Engineer: The target is a VOC family protein from Actinomycetes: MLCRDEGEIDAYWANLSHVPDSEQCGWCKDRFGISWQIIPENMADLTRRPEQIGVMMGQKKIVIEELENA

The starting antibody Fv is: VH: EVQLQQSGPELVKPGASVKISCKASGYTFTILNMNWMKQSPEKSLEWIGEINPRDGGTTDNQKFKAKATLTVDKSSSTAYMQLKSLTSEDSAVYYCARFAGDYWGQGTSVTVSS VL: DIVLTQSPASLAVSLGQRATISCRASESVVLFGLDLLQWYQQKPGQPPKVLIYAADRLDSGVPARFSGSGSGTDFSLNIHPVEEDDIAMYFCQQISNRPFTFGGGTKLEIK

Modelled complex:
């Protein structure tokens, strides 16, 4: 799932994430056990530096502002 | 500048516990998970686990889950790793490192001797 | 767990020549289109120092004679020209999937 902004990420995450223990690095699992990847369309721009990669790897739902501020 | 300062070397007896500290400075402690690694004298590096300093949540390598406990103190920007029930196989240098591995502590030597 | 197999275990290279170190992963290390494979240099008595992140991105302050290449499961670290300061252990690490894992290491010597 490529999302335009945090609003789209939040909407898809709220609808799809059902298994909190499976949440990691933009991945979630729905009530049927299917895994979904919910990421911004500009993820490549947000993960250029090691600090940004480090922040992303510690996230569950992707938070764009945290990557921008890294 | 970013620094990760670890506590000094430990010489301990089998069955004891040790607690290694890793004090972070030069960056906002809560933005990056802290990782812990073991390096044995003749073995490659092994990842022990990580801790999220915002909420104390951990992800542990299953191999070390019964051995190591990770904690943080946000007020002092310090991460801790406790190793329990030590045996000679736990003798190693232990490192903390922030994601994504761009800064490592200097290492803490743990020697378990009978 | 993703197993990283480094080769060779040790390598002796003349000054000015090329050193090539291989790292193969048992599974893809790709996440978000990034090959999350890192290369470290470790000198005696020191912690590892990252040289390359995301397979081919040189860390700040690392000399341009270090380079990384590869994708998916097959990766290489190249050092050209090799200098005396390059005598060290070299490790690869994947950070795509927990538990994160390291290669077994390669010792580089000058012959």

How does it sit?

Analyst: Every structure here, and every verdict on binding, is computed rather than measured. Numbering is sequential along each chain; H: and L: mark the antibody's heavy and light chains, and unprefixed residues are the target's.

H:Leu32, H:Phe99, L:Leu31 and L:Phe100 gather around a target helix bearing Gly54, Val55 and Met57. L:Phe32 lies against strand and helix residues nearby. L:Tyr53, L:Arg57 and L:Arg98 hydrogen-bond to the target's backbone. H:Arg54 forms a salt bridge with Glu66, while H:Asp102 sits near the like-charged Glu51.

Engineer: Each design is compared with the parent sequence, meaning the best so far. Does L:Leu34Tyr give the target a stronger predicted partner?

Analyst: No, a far weaker one. This CDR-L1 leucine only grazes Thr47. With tyrosine, the complex cannot be placed reliably, so no contacts are available to explain the loss.

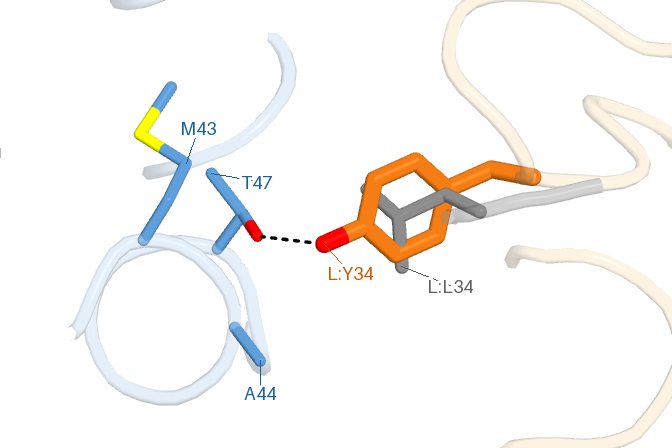
L:Leu34Tyr near Met43, Ala44 and Thr47, with the old side chain gray, the new one orange and target residues blue. The close-ups each come from a single predicted structure, whose polar contacts are dashed; the text counts only contacts that most of the models share.

Engineer: Would you tag L:Tyr53Gln as better, worse or a tie?

Analyst: Worse, by prediction. This framework tyrosine hydrogen-bonds to the Arg48 backbone and rests on Pro50 and Ile53. Glutamine keeps only the Pro50 contact. The ring probably supplies both a broad packing face and the reach for that bond.

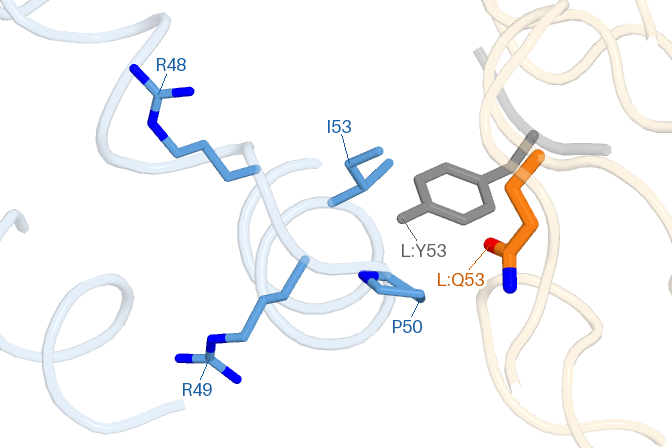
L:Tyr53Gln with Arg48, Pro50 and Ile53.

Engineer: What is the impact of H:Phe99Leu on binding strength?

Analyst: Predicted strength increases, and this becomes the parent sequence. Both side chains pack against Gly54 and Met57 from CDR-H3, so the contacts don't explain the gain. The smaller, still hydrophobic leucine may fit the helix more comfortably.

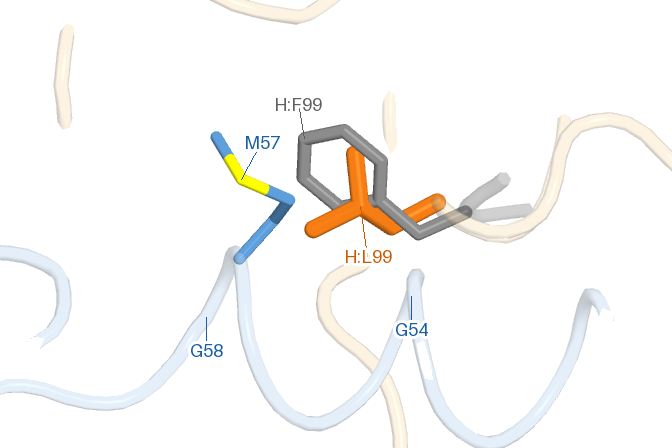
H:Phe99Leu beside Gly54, Met57 and Gly58.

Engineer: Does L:Arg98Gln compromise binding relative to the parent sequence?

Analyst: Yes, it is predicted to. From CDR-L3, arginine lies against Gln24 and hydrogen-bonds to the Met57 backbone. Glutamine holds neither contact. It can donate hydrogen bonds, but is probably too short here.

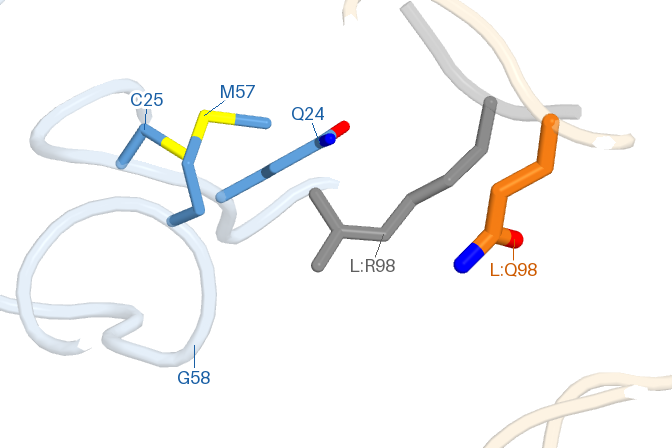
L:Arg98Gln with Gln24, Cys25 and Met57.

Engineer: Does L:Ser96Thr make a stronger partner?

Analyst: No, a roughly equivalent one in the prediction, so serine stays. Either residue only brushes Met57 from CDR-L3. L:Leu31 picks up a contact with Cys25, without evident benefit.

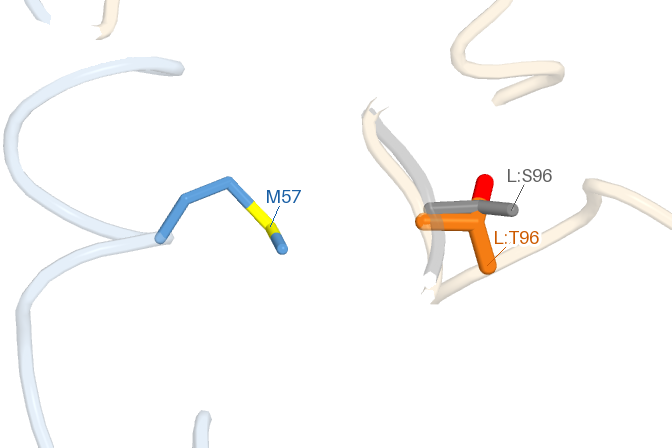
L:Ser96Thr near Met57.

Engineer: How would you tag L:Arg98Leu?

Analyst: Far worse, as computed, and no dependable pose emerges. Leucine's side chain cannot make arginine's hydrogen bond to the Met57 backbone. Together with glutamine, this suggests the position needs both length and a donor.

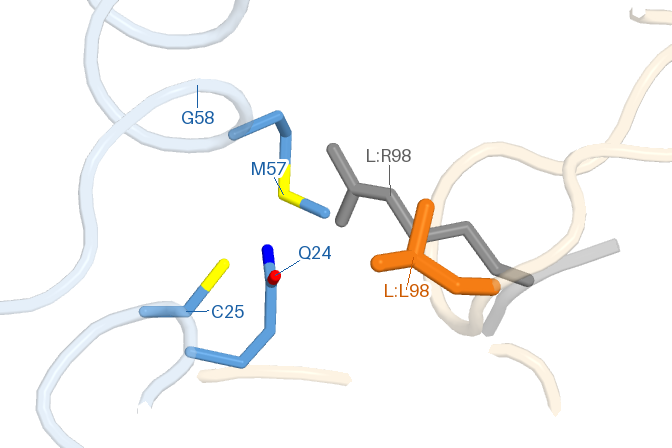
L:Arg98Leu with Gln24, Cys25 and Met57.

Engineer: Identify the impact of L:Phe32His.

Analyst: Predicted binding strengthens, giving a new parent sequence. In CDR-L1, phenylalanine packs against Cys25, Gln37, Ile39, Met43 and Met56. Histidine keeps the Gln37, Ile39 and Met43 packing, adds Trp27, and hydrogen-bonds to Gln37 and the Cys25 backbone. Nearby, L:Leu31 gains Cys25 and L:Leu36 gains Ile53. This partly polar site seems to suit a ring that can also satisfy polar groups.

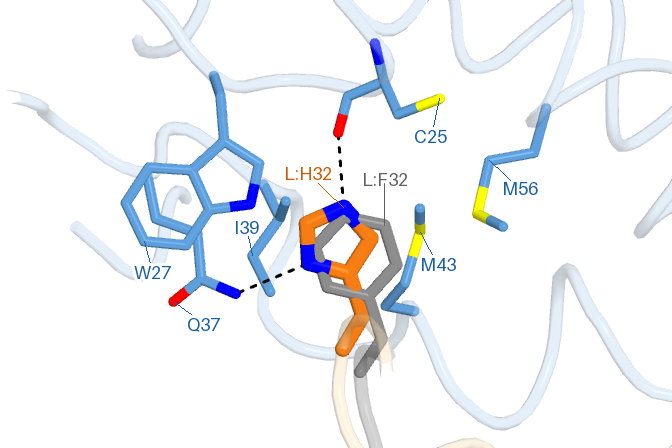
L:Phe32His among Cys25, Trp27, Gln37, Ile39, Met43 and Met56.

Engineer: Does H:Ile31Pro compromise binding?

Analyst: Yes, in the prediction it does. Isoleucine makes only a glancing contact with Val55, and proline makes no stable one. Its neighbour H:Leu32 loses Gly54 and Val55, and L:Leu36 loses Ile53. Proline's constrained backbone may reshape CDR-H1, so even a marginal residue can matter.

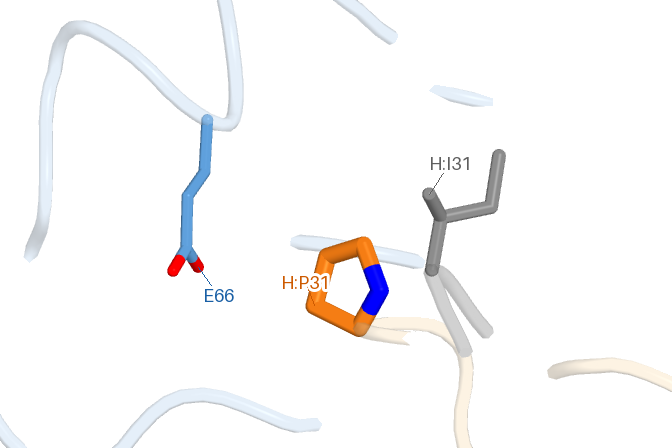
H:Ile31Pro with the target's Glu66.

Engineer: Do H:Ala100Asn, L:His32Met, L:Arg57Glu and L:Arg98Tyr together make a stronger partner?

Analyst: No, a far weaker predicted one, with no reliable pose. H:Ala100 lightly touches Pro50, Glu51 and Gly54 in the parent sequence. The other substitutions remove the side chains bonding to Cys25 and Gln37, to the Thr47 and Arg48 backbone, and to the Met57 backbone, respectively. Losing so many anchors is a plausible cause, but no single substitution can be blamed.

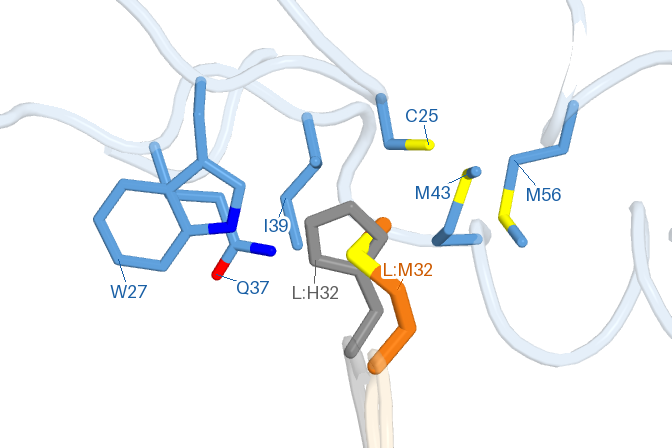
L:His32Met among Cys25, Trp27, Gln37, Ile39, Met43 and Met56.

Engineer: What tag goes on the combination of H:Gly57Asp, H:Ala100Gly, H:Gly101Phe and H:Asp102Asn?

Analyst: Better, by prediction, and all four enter the parent sequence. In CDR-H3, H:Asn102 packs on Pro50 and hydrogen-bonds to Glu51, where aspartate had no lasting contact. H:Arg98 also gains a salt bridge to Glu51. H:Gly100 just brushes Pro50 and Gly54, H:Phe101 makes no stable contact, and H:Asp57 in CDR-H2 grazes Lys60. Replacing an acid with a neutral donor near Glu51 makes chemical sense, but the credit belongs to the group.

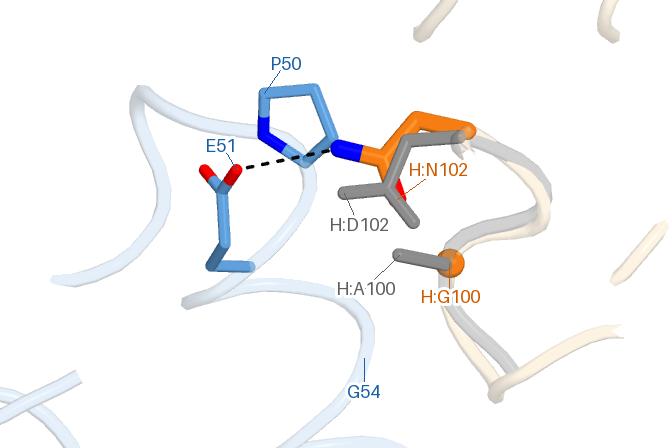
H:Ala100Gly and H:Asp102Asn beside Pro50, Glu51 and Gly54.

Engineer: What impact does H:Gly100Phe have?

Analyst: Predicted binding strength decreases. Where glycine hardly touches the helix, phenylalanine packs against Pro50, Ile53 and Gly54. Other contacts appear, including a salt bridge from H:Asp57 to Lys60. However, H:Asn102 loses Pro50 and Glu51, and L:His32 loses Trp27. The bulky ring seems to gain its packing by displacing more useful interactions.

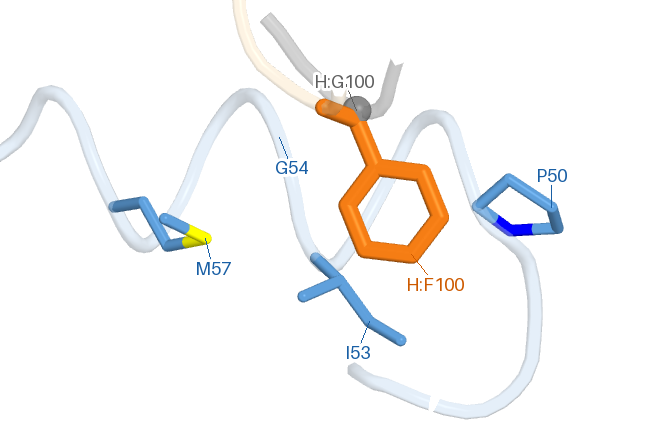
H:Gly100Phe with Pro50, Ile53, Gly54 and Met57.

Engineer: Does L:Ser96Ile compromise binding?

Analyst: No, it about matches the parent sequence in the prediction and isn't kept. Like serine, isoleucine only skims Met57, while L:Leu36 trades Ile53 for Met57. The added hydrophobic bulk appears to find little to cover.

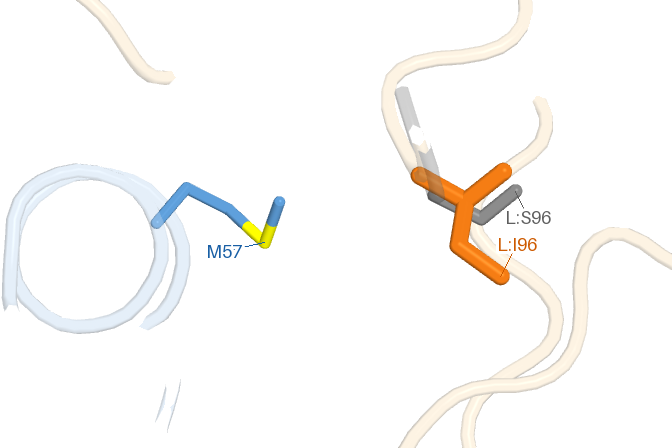
L:Ser96Ile near Met57.

Engineer: Does H:Leu99Arg give the target a stronger partner?

Analyst: No, it is predicted to be far weaker. Arginine retains leucine's packing on Gly54 and Met57 and adds a hydrogen bond to the Gly54 backbone. Around it, L:Leu31 shifts from Met57 to Met56, L:Ile95 gains Met57, and L:Leu36 loses Ile53. The new bond probably cannot repay the cost of pressing a long, charged side chain into a nonpolar patch.

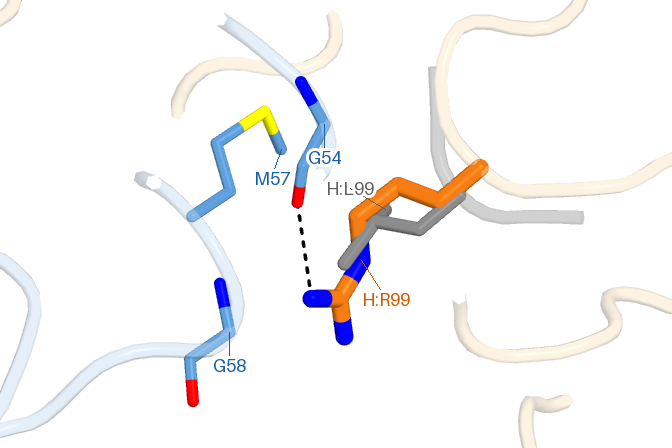
H:Leu99Arg beside Gly54, Met57 and Gly58.

Engineer: Is H:Leu99Asp better, worse or a tie?

Analyst: Worse, as computed. Aspartate keeps Gly54 but loses Met57, and the design ranks lower despite H:Asp57 pairing with Lys60 and L:Arg98 reaching Gln24. With both charges disfavored and leucine ahead of phenylalanine, this spot appears to prefer a medium-sized hydrophobe.

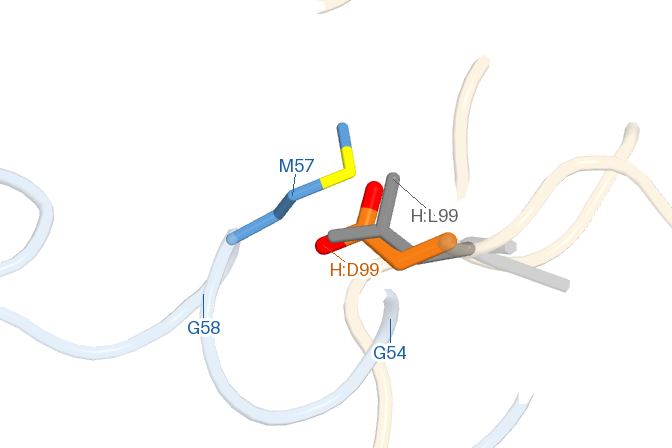
H:Leu99Asp beside Gly54, Met57 and Gly58.

Engineer: How does L:Ser96Phe affect binding strength?

Analyst: Predicted strength is essentially unaffected, so serine remains. Even this large ring only grazes Met57, and L:Leu36 again swaps Ile53 for Met57. The position seems to lie at a tolerant edge of the interface.

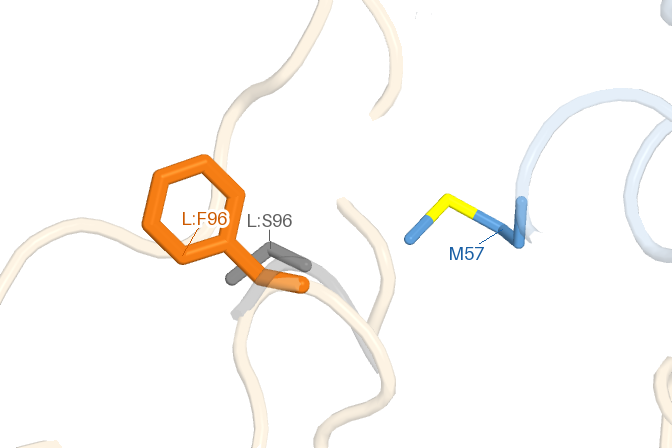
L:Ser96Phe near Met57.

Engineer: Does L:Leu34Tyr compromise binding in the current parent sequence?

Analyst: Yes, it is predicted to, though less severely than before. Leucine now packs on Thr47; tyrosine does too and adds a hydrogen bond to it. But L:His32 loses Met43 and L:Leu36 loses Ile53, suggesting that the larger side chain unsettles its CDR-L1 neighbours.

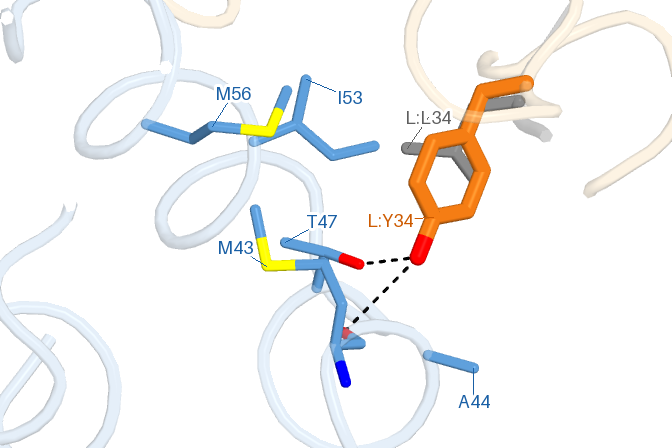
L:Leu34Tyr with Met43, Thr47, Ile53 and Met56.

Engineer: Do L:Leu31Val, L:Leu34Phe, L:Arg57Lys and L:Ile95Thr together yield a stronger partner?

Analyst: No, a far weaker one by prediction. L:Val31 loses leucine's packing on Cys25 and Met57, and L:Lys57 in CDR-L2 loses arginine's bonds to the Thr47 and Arg48 backbone. L:Phe34 adds Ile53 and Met56 to its Thr47 contact, while L:Leu36 moves from Ile53 to Met57. In CDR-L3, L:Thr95 brushes only Met57, where isoleucine also brushed Ile53. These substitutions look conservative, yet valine has less reach and lysine lacks arginine's spread of donors. Their individual effects cannot be separated.

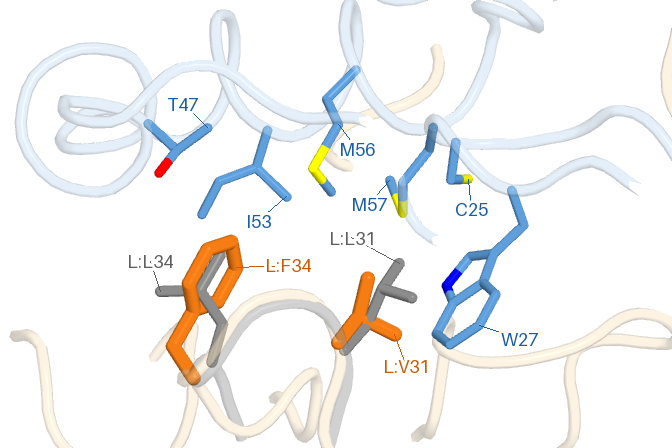
L:Leu34Phe and L:Leu31Val with Cys25, Thr47, Ile53, Met56 and Met57.

Engineer: Which design is best overall?

Analyst: The one carrying H:Gly57Asp, H:Phe99Leu, H:Ala100Gly, H:Gly101Phe, H:Asp102Asn and L:Phe32His. It has a confidently modelled interface and is predicted to bind far better than the starting design.

Its sequences are: VH: EVQLQQSGPELVKPGASVKISCKASGYTFTILNMNWMKQSPEKSLEWIGEINPRDGDTTDNQKFKAKATLTVDKSSSTAYMQLKSLTSEDSAVYYCARLGFNYWGQGTSVTVSS VL: DIVLTQSPASLAVSLGQRATISCRASESVVLHGLDLLQWYQQKPGQPPKVLIYAADRLDSGVPARFSGSGSGTDFSLNIHPVEEDDIAMYFCQQISNRPFTFGGGTKLEIK

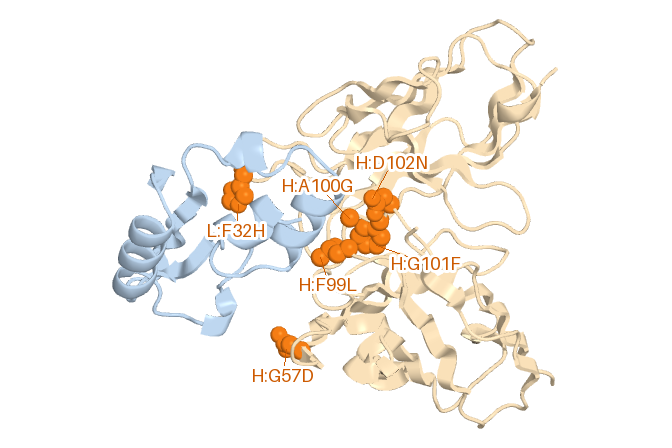
The whole final complex, with the target pale blue, the binder pale orange and side chains that differ from the start as orange spheres.

Engineer: What does this target want from a binder?

Analyst: The predictions favor nonpolar cover over Gly54, Val55 and Met57, supplied by H:Leu99, H:Leu32, L:Leu31 and L:Phe100. At the site lined by Cys25, Trp27 and Gln37, they favor a ring that can hydrogen-bond, L:His32.

Around these, they favor side chains that reach the target's backbone: L:Tyr53 and L:Arg98, and probably L:Arg57, which was changed only in combinations. H:Asn102 and H:Arg98 complement Glu51, although that gain comes from a group of substitutions, and H:Arg54 pairs with Glu66.

Position L:96 tolerates varied side chains without a predicted gain. The predictions disfavor charge at H:99, a bulky ring at H:100, tyrosine at L:34 and proline at H:31. An added contact tends not to help when it costs the neighbouring residues theirs.